The target was a pyrophosphorylase from Actinomycetes, possibly a single domain of it.

Target sequence: MARVLTSSEAKQAIQQMQSIINGGLTDQISQLDTQGQTLSDANVWDGPLAQQFRGDVWPQTKSALDKAKQELEDLRNQLDQISTNIFTAGGGE

Starting minibinder sequence: EEEEEEEEEEERERRESRKLRKKIINIVIIIEAINERLEKLLEGQGGGKGRRRRRFNIIVKNILKDLEELEKILQ

Backbone model:
């Protein structure tokens, strides 16, 4: 009988986190970035509110969003390493 | 010996979980700050002009929901 370990829950948790991150979270953050860049284009959106957005709100938001993207990429890389270790260690060798 | 090895692995998993959770919390803080700035912009200018804010709110809400699910998995 193949070993059924407490690590089975760890494998499932890692797969669930990978599914969330790869399934949409990264894309949603990128869409937020794209949406902000689009709305910073005066040909797309102009007026007093639009000027405040592109002159103040979005530049600060873009800087913060770039940091969030880096943190998410680091998280993804850590999960990939953990997944490789778990599947290699618990595999049917 | 086996109990000691199991305790050591559990502690390692807890350290890894804390590191992952910290990164998720950092992302949440950043996304919430972004949402707050967008709310202040729209609150000051229009109140009722929600179409552009609604698009951002939907994306932010989806991001925060996924981050909350990641946190729950690491609990």
């Amino acid at each position: 009988m193949a070993r059924v370990l407490t690590s089975s829950e760890a494998k499932q948790a890692i797969q669930q986190m990978q599914s969330i991150i790869n399934g949409g979270l990264t894309d949603q953050i990128s869409q937020l970035d794209t949406q902000g860049q689009t709305l910073s284009d005066a040909n797309v959106w102009d007026g007093p509110l639009a000027q405040q957005f592109r002159g103040d709100v979005w530049p600060q938001t873009k800087s913060a969003l770039d940091k969030a993207k880096q943190e998410l990429e680091d998280l993804r890389n850590q999960l990939d390493q953990i997944s490789t270790n778990i599947f290699t260690a618990g595999g049917g060798e | 010996e086996e109990e000691e090895e199991e305790e050591e692995e559990e502690e390692r998993e807890r350290r890894e979980s804390r590191k992952l959770r910290k990164k998720i919390i950092n992302i949440v803080i950043i996304i919430e700050a972004i949402n707050e700035r967008l709310e202040k912009l729209l609150e000051g200018q229009g109140g009722g002009k929600g179409r552009r804010r609604r698009r951002f709110n939907i994306i932010v809400k989806n991001i925060l929901k996924d981050l909350e699910e990641l946190e729950k998995i690491l609990q």

All structures and binding outcomes described here were predicted by computation, and none was measured.

The first candidate carried Ile27→Met + Ile30→Met in the binder's first helix. Ile27 had rested against the target's Glu71 and Leu72, and Ile30 against its Ala64, Lys67 and Ala68. The predicted effect on binding was unfavorable, and the starting design remained the current lead. The candidate could not be placed reliably on the target. Methionine is more flexible than isoleucine and may have made a less well-defined surface, though neither substitution could be blamed individually.

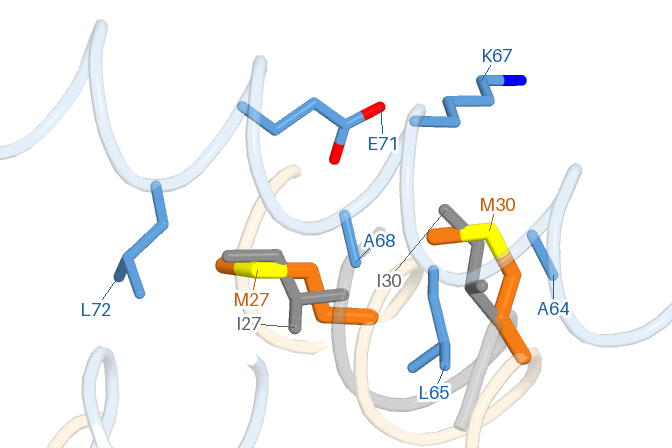
Ile27→Met + Ile30→Met near target Ala64, Lys67, Ala68, Glu71 and Leu72, with old side chains gray, new ones orange and target residues blue. Dashes in these pictures mark polar contacts in a single prediction; the description keeps to bonds found in a majority of the models.

Phe56→Leu altered a residue in the binder's second helix that touched the target's Leu32, Gln35 and Leu39. The resulting candidate was predicted to bind more tightly and became the current lead. Leu56 kept those partners, while binder Leu20 gained target Ile82 and binder Arg37 gained target Val57. The smaller aliphatic side chain may have let both helices settle more closely onto the target.

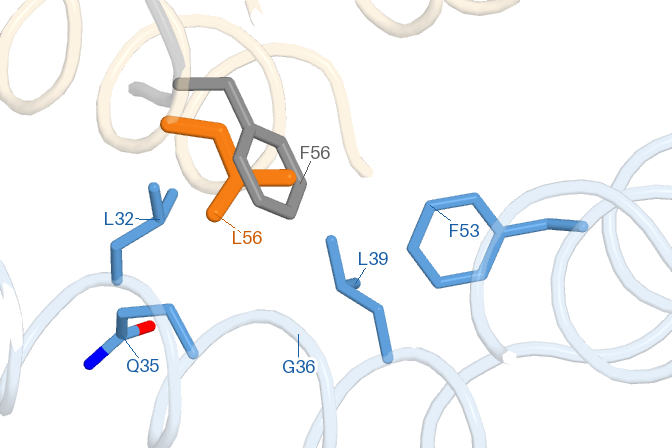
Phe56→Leu beside target Leu32, Gln35 and Leu39.

Leu56→Tyr revisited the same position, where leucine met the target's Leu32, Gln35 and Leu39. Predicted binding was worse than that of the current lead, and leucine stayed. The model gave no trustworthy binding arrangement. Since leucine had outperformed both phenylalanine and tyrosine, this largely nonpolar site probably had limited room for a ring, and burying a hydroxyl may have added a further cost.

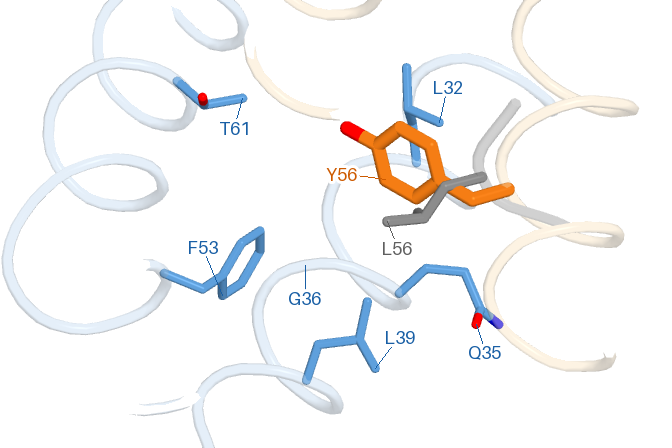
Leu56→Tyr with target Leu32, Gln35, Leu39 and Phe53.

Lys23→Ile + Asn26→Arg changed neighboring turns of the first helix. Lys23 had formed salt bridges with the target's Glu71 and Asp74 and touched its Leu75, whereas Asn26 only grazed Glu71. The computed effect was favorable, and both substitutions entered the current lead. Ile23 lay against all of lysine's former partners, and Arg26 now made a salt bridge to Glu71. The pair plausibly divided the work, improving nonpolar cover of Leu75 while keeping a charge partner for the glutamate.

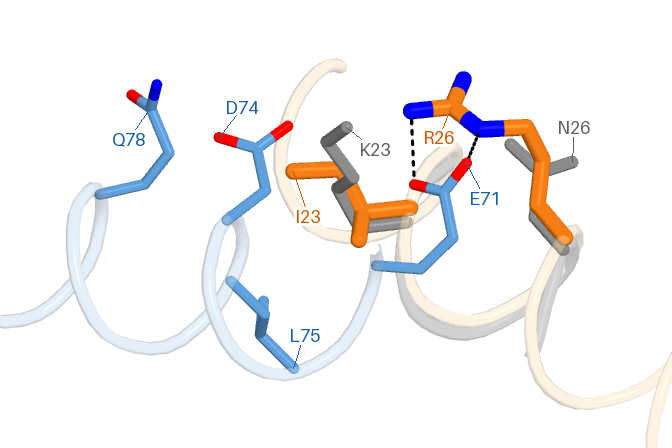
Lys23→Ile + Asn26→Arg facing target Glu71, Asp74 and Leu75.

Ile27→Leu exchanged one isomer for another at a binder position touching the target's Glu71 and Leu72. This candidate was expected to bind about as tightly as the current lead and was not adopted. Leu27 kept those contacts and also reached target Ala68, suggesting that either branched side chain covered the patch adequately.

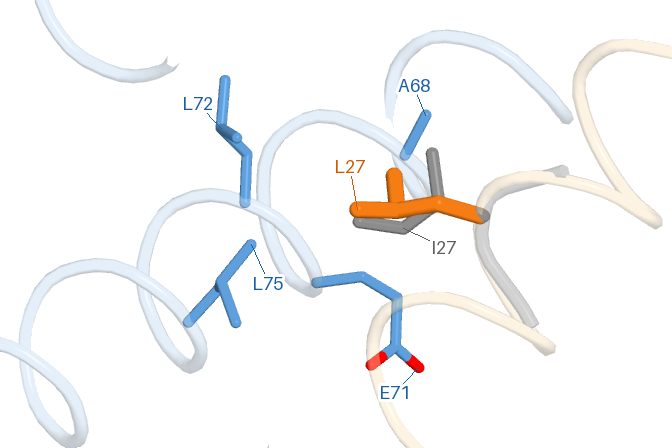
Ile27→Leu near target Ala68, Glu71 and Leu72.

Ile34→Gln replaced a first-helix residue nestled against the target's Thr61, Ala64 and Leu65. Modelled binding was far worse than that of the current lead, which kept its isoleucine. No dependable structure of the complex emerged. A polar amide in the middle of the hydrophobic face would probably have shed water without finding hydrogen bonds to compensate.

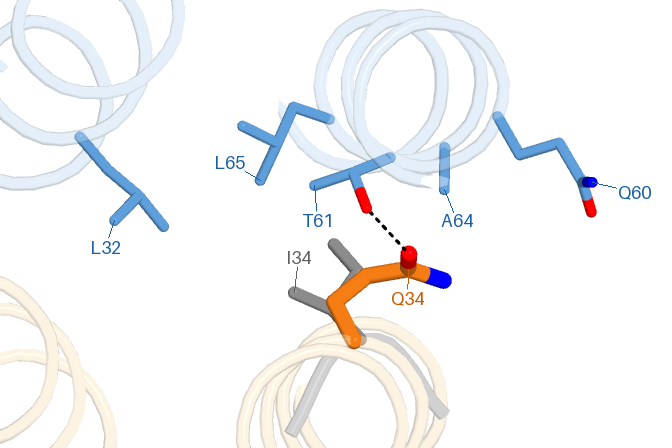
Ile34→Gln with target Thr61, Ala64 and Leu65.

The next candidate combined Leu38→Phe + Arg53→Val + Gln75→Ser. In the first helix, Leu38 had only skimmed the target's Leu32, Phe53, Val57 and Thr61. In the second, Arg53 had leaned on target Trp45 and Leu49, while the terminal Gln75 had brushed target Met1, Ala2 and Arg3. The predicted effect was strongly favorable, and this became the current lead.

Phe38 made firm contact with the residues that leucine had skimmed. Val53 retained Trp45, and Ser75 formed a backbone hydrogen bond with target Arg3. Binder Arg52 also picked up target Trp45, and binder Leu56 reached target Gly36. Filling an underoccupied hydrophobic pocket with a ring was a plausible explanation, but the gain could be credited only to the substitutions together.

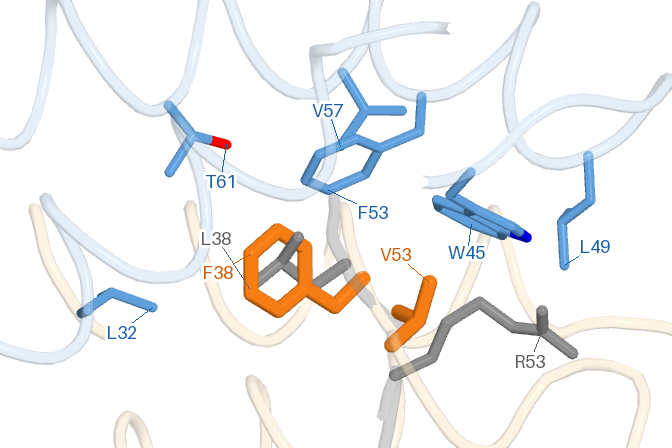
Leu38→Phe + Arg53→Val among target Leu32, Trp45, Leu49, Phe53, Val57 and Thr61.

Ile30→Tyr + Arg52→Pro involved both binder helices. Ile30 had touched the target's Ala64, Lys67 and Ala68, and Arg52 its Leu39 and Trp45. The candidate was predicted to bind about as tightly as the current lead, which was retained. Both new residues kept their predecessors' partners. The small alanines may have left room for tyrosine, and proline's ring could apparently stand in for the nonpolar stem of arginine.

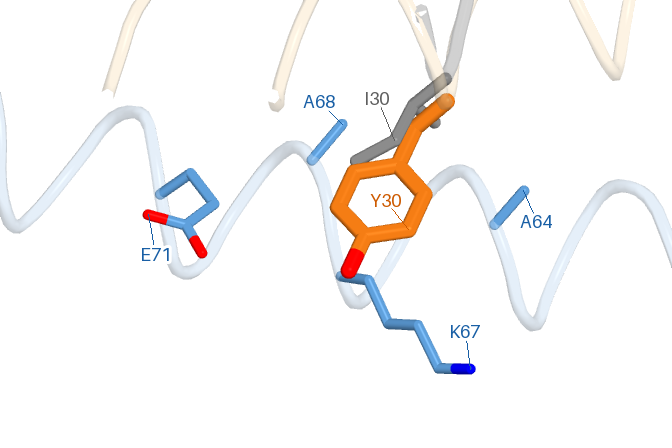
Ile30→Tyr beside target Ala64, Lys67 and Ala68.

Glu13→Leu + Ile30→Tyr paired a first-helix position that lacked steady target contact with the one facing target Ala64, Lys67 and Ala68. Computed binding was on par with the current lead, and neither substitution was kept. Leu13 came only fleetingly near target Thr6, Tyr30 held the same patch, and binder Ile23 gained target Gln78. The added leucine probably buried too little surface to matter.

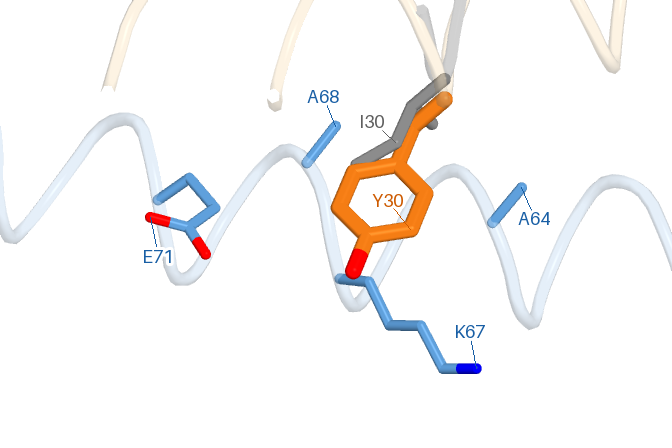
Ile30→Tyr, from the candidate with Glu13→Leu, near target Ala64, Lys67 and Ala68.

Leu20→Tyr + Asp66→Tyr put a ring on each binder helix. Leu20 had contacted the target's Leu75, Leu79 and Ile82. Asp66 had touched target Ile20 and Leu25 and hydrogen-bonded to the latter's backbone. The predicted effect was neutral, leaving the current lead in place.

Tyr20 traded Ile82 for target Gln78, and Tyr66 gave up the hydrogen bond while extending to target Gly24 and Gln28. Binder Lys19 and Asn62 gained hydrogen bonds to Gln78 and Gln28, respectively, but binder Ile23 lost target Asp74. Gains and losses seemed to cancel.

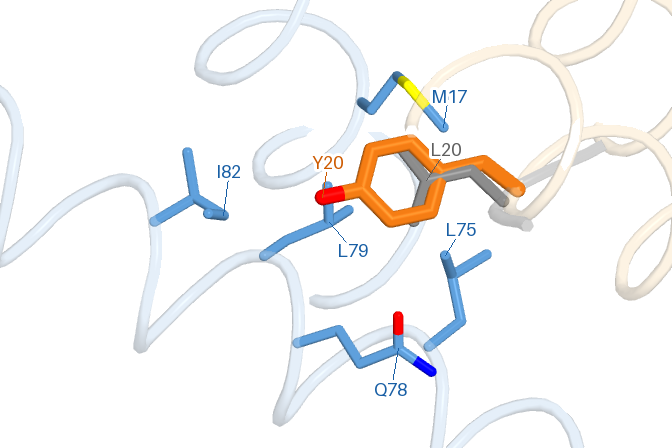
Leu20→Tyr with target Leu75, Gln78, Leu79 and Ile82.

Asp66→Tyr alone replaced the binder aspartate that lay against target Ile20 and bonded to the backbone of target Leu25. The resulting binder was expected to hold the target about as tightly as the current lead and was set aside. The ring spread across target Ile20, Gly24, Leu25 and Gln28. Binder Asn62 again hydrogen-bonded to Gln28, while binder Glu69 lost Ile20. Broader coverage apparently just repaid the interactions surrendered.

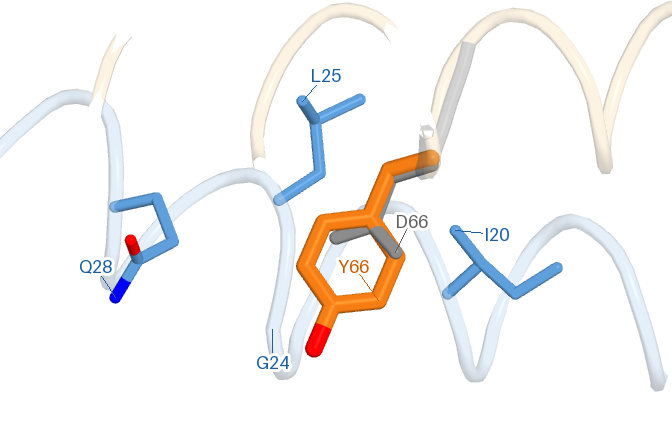
Asp66→Tyr near target Ile20, Gly24, Leu25 and Gln28.

Arg52→Pro + Val60→Ala shortened second-helix side chains, of which Arg52 had met the target's Leu39 and Trp45 and Val60 its Leu32. Predicted binding roughly matched the current lead, which stood. Pro52 kept both partners, but Ala60 made no lasting contact. Binder Phe38 also lost target Phe53, and binder Asn62 lost target Gln28. Valine may have been dispensable because binder Phe38, Leu56 and Ile59 also covered Leu32.

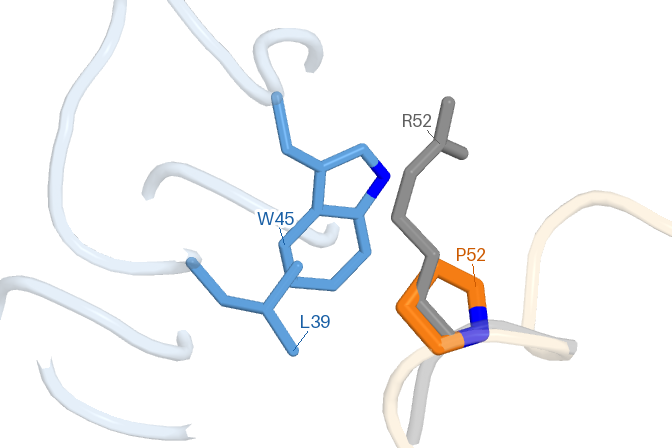
Arg52→Pro beside target Leu39 and Trp45.

Ile30→Tyr was then made by itself, at the binder position over target Ala64, Lys67 and Ala68. Its computed effect was negligible, and isoleucine stayed. Tyrosine touched the same residues, and binder Ile23 lost target Asp74. The patch seemed open enough to accept a ring but too shallow to reward one.

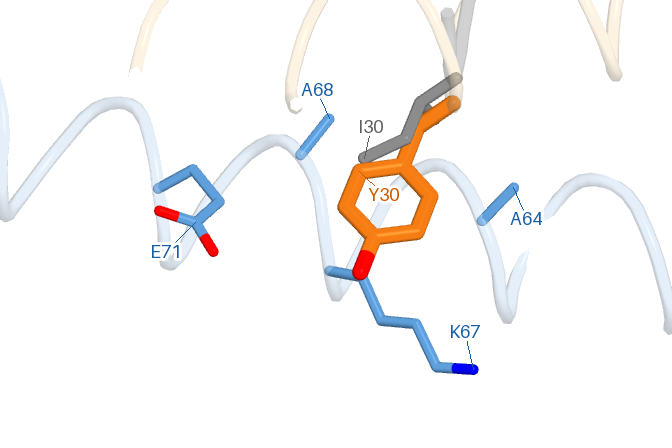
Ile30→Tyr alone, with target Ala64, Lys67, Ala68 and Glu71.

Glu16→Tyr + Ile30→Tyr + Asp66→Tyr came next. Binder Glu16 had touched target Ile82, Ile30 the patch around target Ala64 and Ala68, and Asp66 target Ile20 and Leu25. This candidate was predicted to bind far more loosely than the current lead and was discarded.

The binder adopted a different pose, with Tyr16 on target Leu39 and Trp45, Tyr30 on target Ile20, Gly24, Leu25 and Gln28, and Tyr66 on target Gln60 and Thr61. Tyr30 and Tyr66 had each been tolerated alone, so the accumulation of bulky rings may have disturbed the original fit, although Tyr16 could not be excluded as the cause.

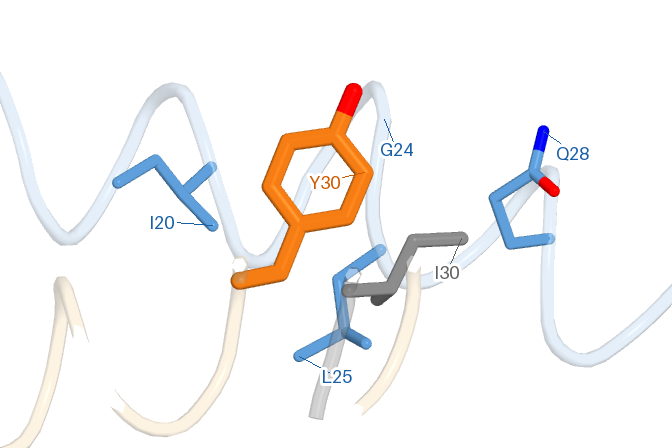
Ile30→Tyr near target Ile20, Gly24, Leu25 and Gln28, with the old binder superimposed on the new pose.

Glu16→Tyr + Ile30→Tyr + Lys40→Arg lay entirely in the first helix. Glu16 had met target Ile82, Ile30 had met target Ala64, Lys67 and Ala68, and Lys40 had no steady partner. Modelled binding was comparable to the current lead, and nothing was carried forward. Tyr16 kept Ile82 and hydrogen-bonded to target Asn85, Tyr30 occupied its usual patch, and Arg40 stayed clear of the target. Binder Glu69 lost target Ile20. Tolerance of Tyr16 here suggested that the preceding loss had arisen from the combination with Tyr66.

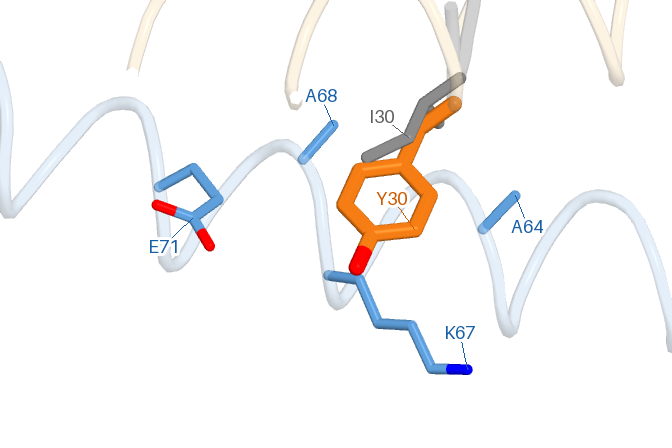
Ile30→Tyr, from the candidate with Glu16→Tyr + Lys40→Arg, beside target Ala64, Lys67 and Ala68.

Glu6→Asn + Glu71→Leu changed a glutamate in each binder helix, neither in steady contact with the target. The predicted effect was essentially nil, and the current lead was unchanged. The replacements also stayed off the interface, which probably explained why removing these charges mattered so little.

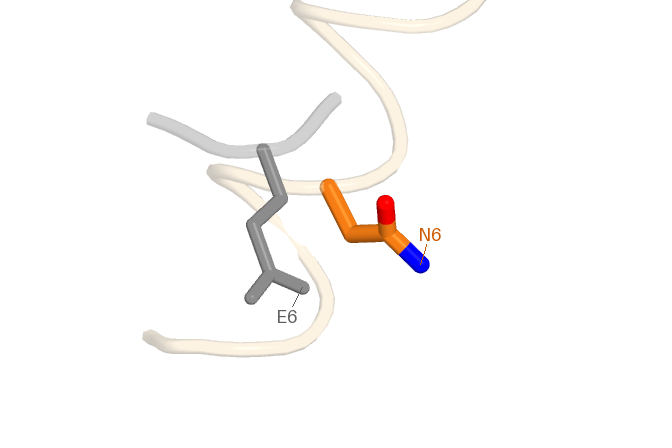
Glu6→Asn in the binder, with no target residue close enough to be drawn.

Arg52→Pro was evaluated alone, where the binder's arginine lay against target Leu39 and Trp45. The candidate was expected to bind about as tightly as the current lead, so arginine remained. Proline preserved both contacts, although binder Phe38 lost target Phe53. As in the earlier pairings, the position appeared to need nonpolar contact more than positive charge.

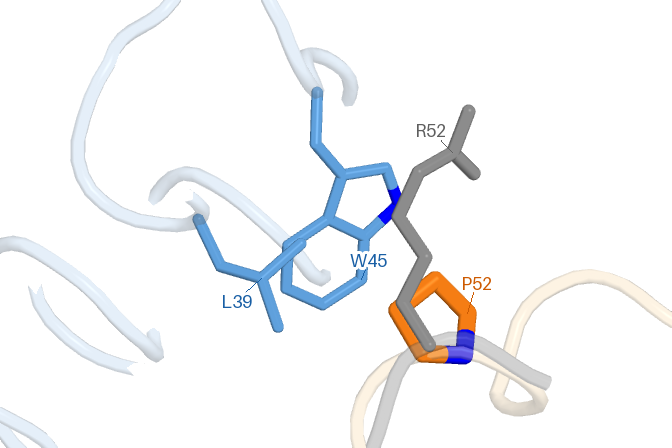
Arg52→Pro alone, next to target Leu39 and Trp45.

Arg55→Phe replaced a second-helix residue with no consistent target contact. Predicted binding was level with the current lead, and the substitution was not kept. Phe55 reached target Gln35, while binder Phe38 lost target Phe53 and binder Leu56 lost target Gly36. A ring against a polar rim residue probably offered little net benefit.

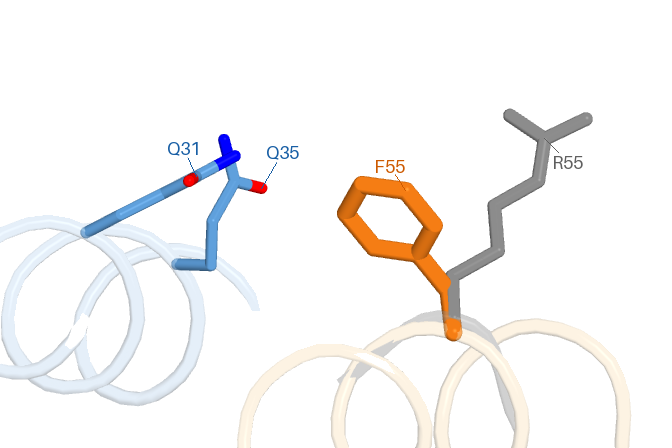
Arg55→Phe near target Gln31 and Gln35.

The best design overall carried Lys23→Ile + Asn26→Arg + Leu38→Phe + Arg53→Val + Phe56→Leu + Gln75→Ser. It had a confidently modelled interface and was predicted to bind far better than the starting design.

Final sequence: EEEEEEEEEEERERRESRKLRKIIIRIVIIIEAINERFEKLLEGQGGGKGRRVRRLNIIVKNILKDLEELEKILS

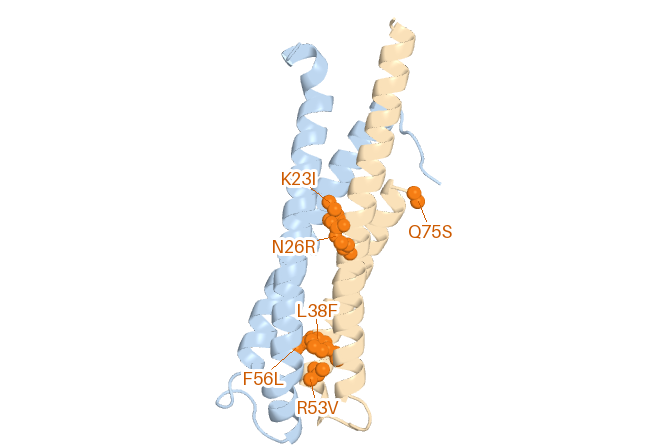
The whole final complex, with the target pale blue, the binder pale orange and side chains that differ from the start as orange spheres.

The predictions favored a continuous hydrophobic face across both binder helices, with each side chain sized to its site. In the first helix, Leu20 and Ile23 covered target Leu75, position 27 accepted isoleucine or leucine against target Leu72, and Ile34 met target Leu65. The largest gain included an aromatic residue at binder position 38, in the pocket lined by target Leu32, Phe53, Val57 and Thr61. In the second helix, position 56 preferred leucine to a ring. Binder Leu41, Ile59, Ile63, Leu67, Leu70, Ile73 and Leu74 completed the face but were never varied. Polar partners lay along the edge, with binder Arg26 pairing with target Glu71 and binder Arg37 with target Gln60.

The predictions disfavored glutamine at binder position 34, aromatics at 56, methionines together at 27 and 30, and tyrosines together at 16, 30 and 66. Extra rings on shallow or peripheral patches, and substitutions away from the interface, brought no expected gain.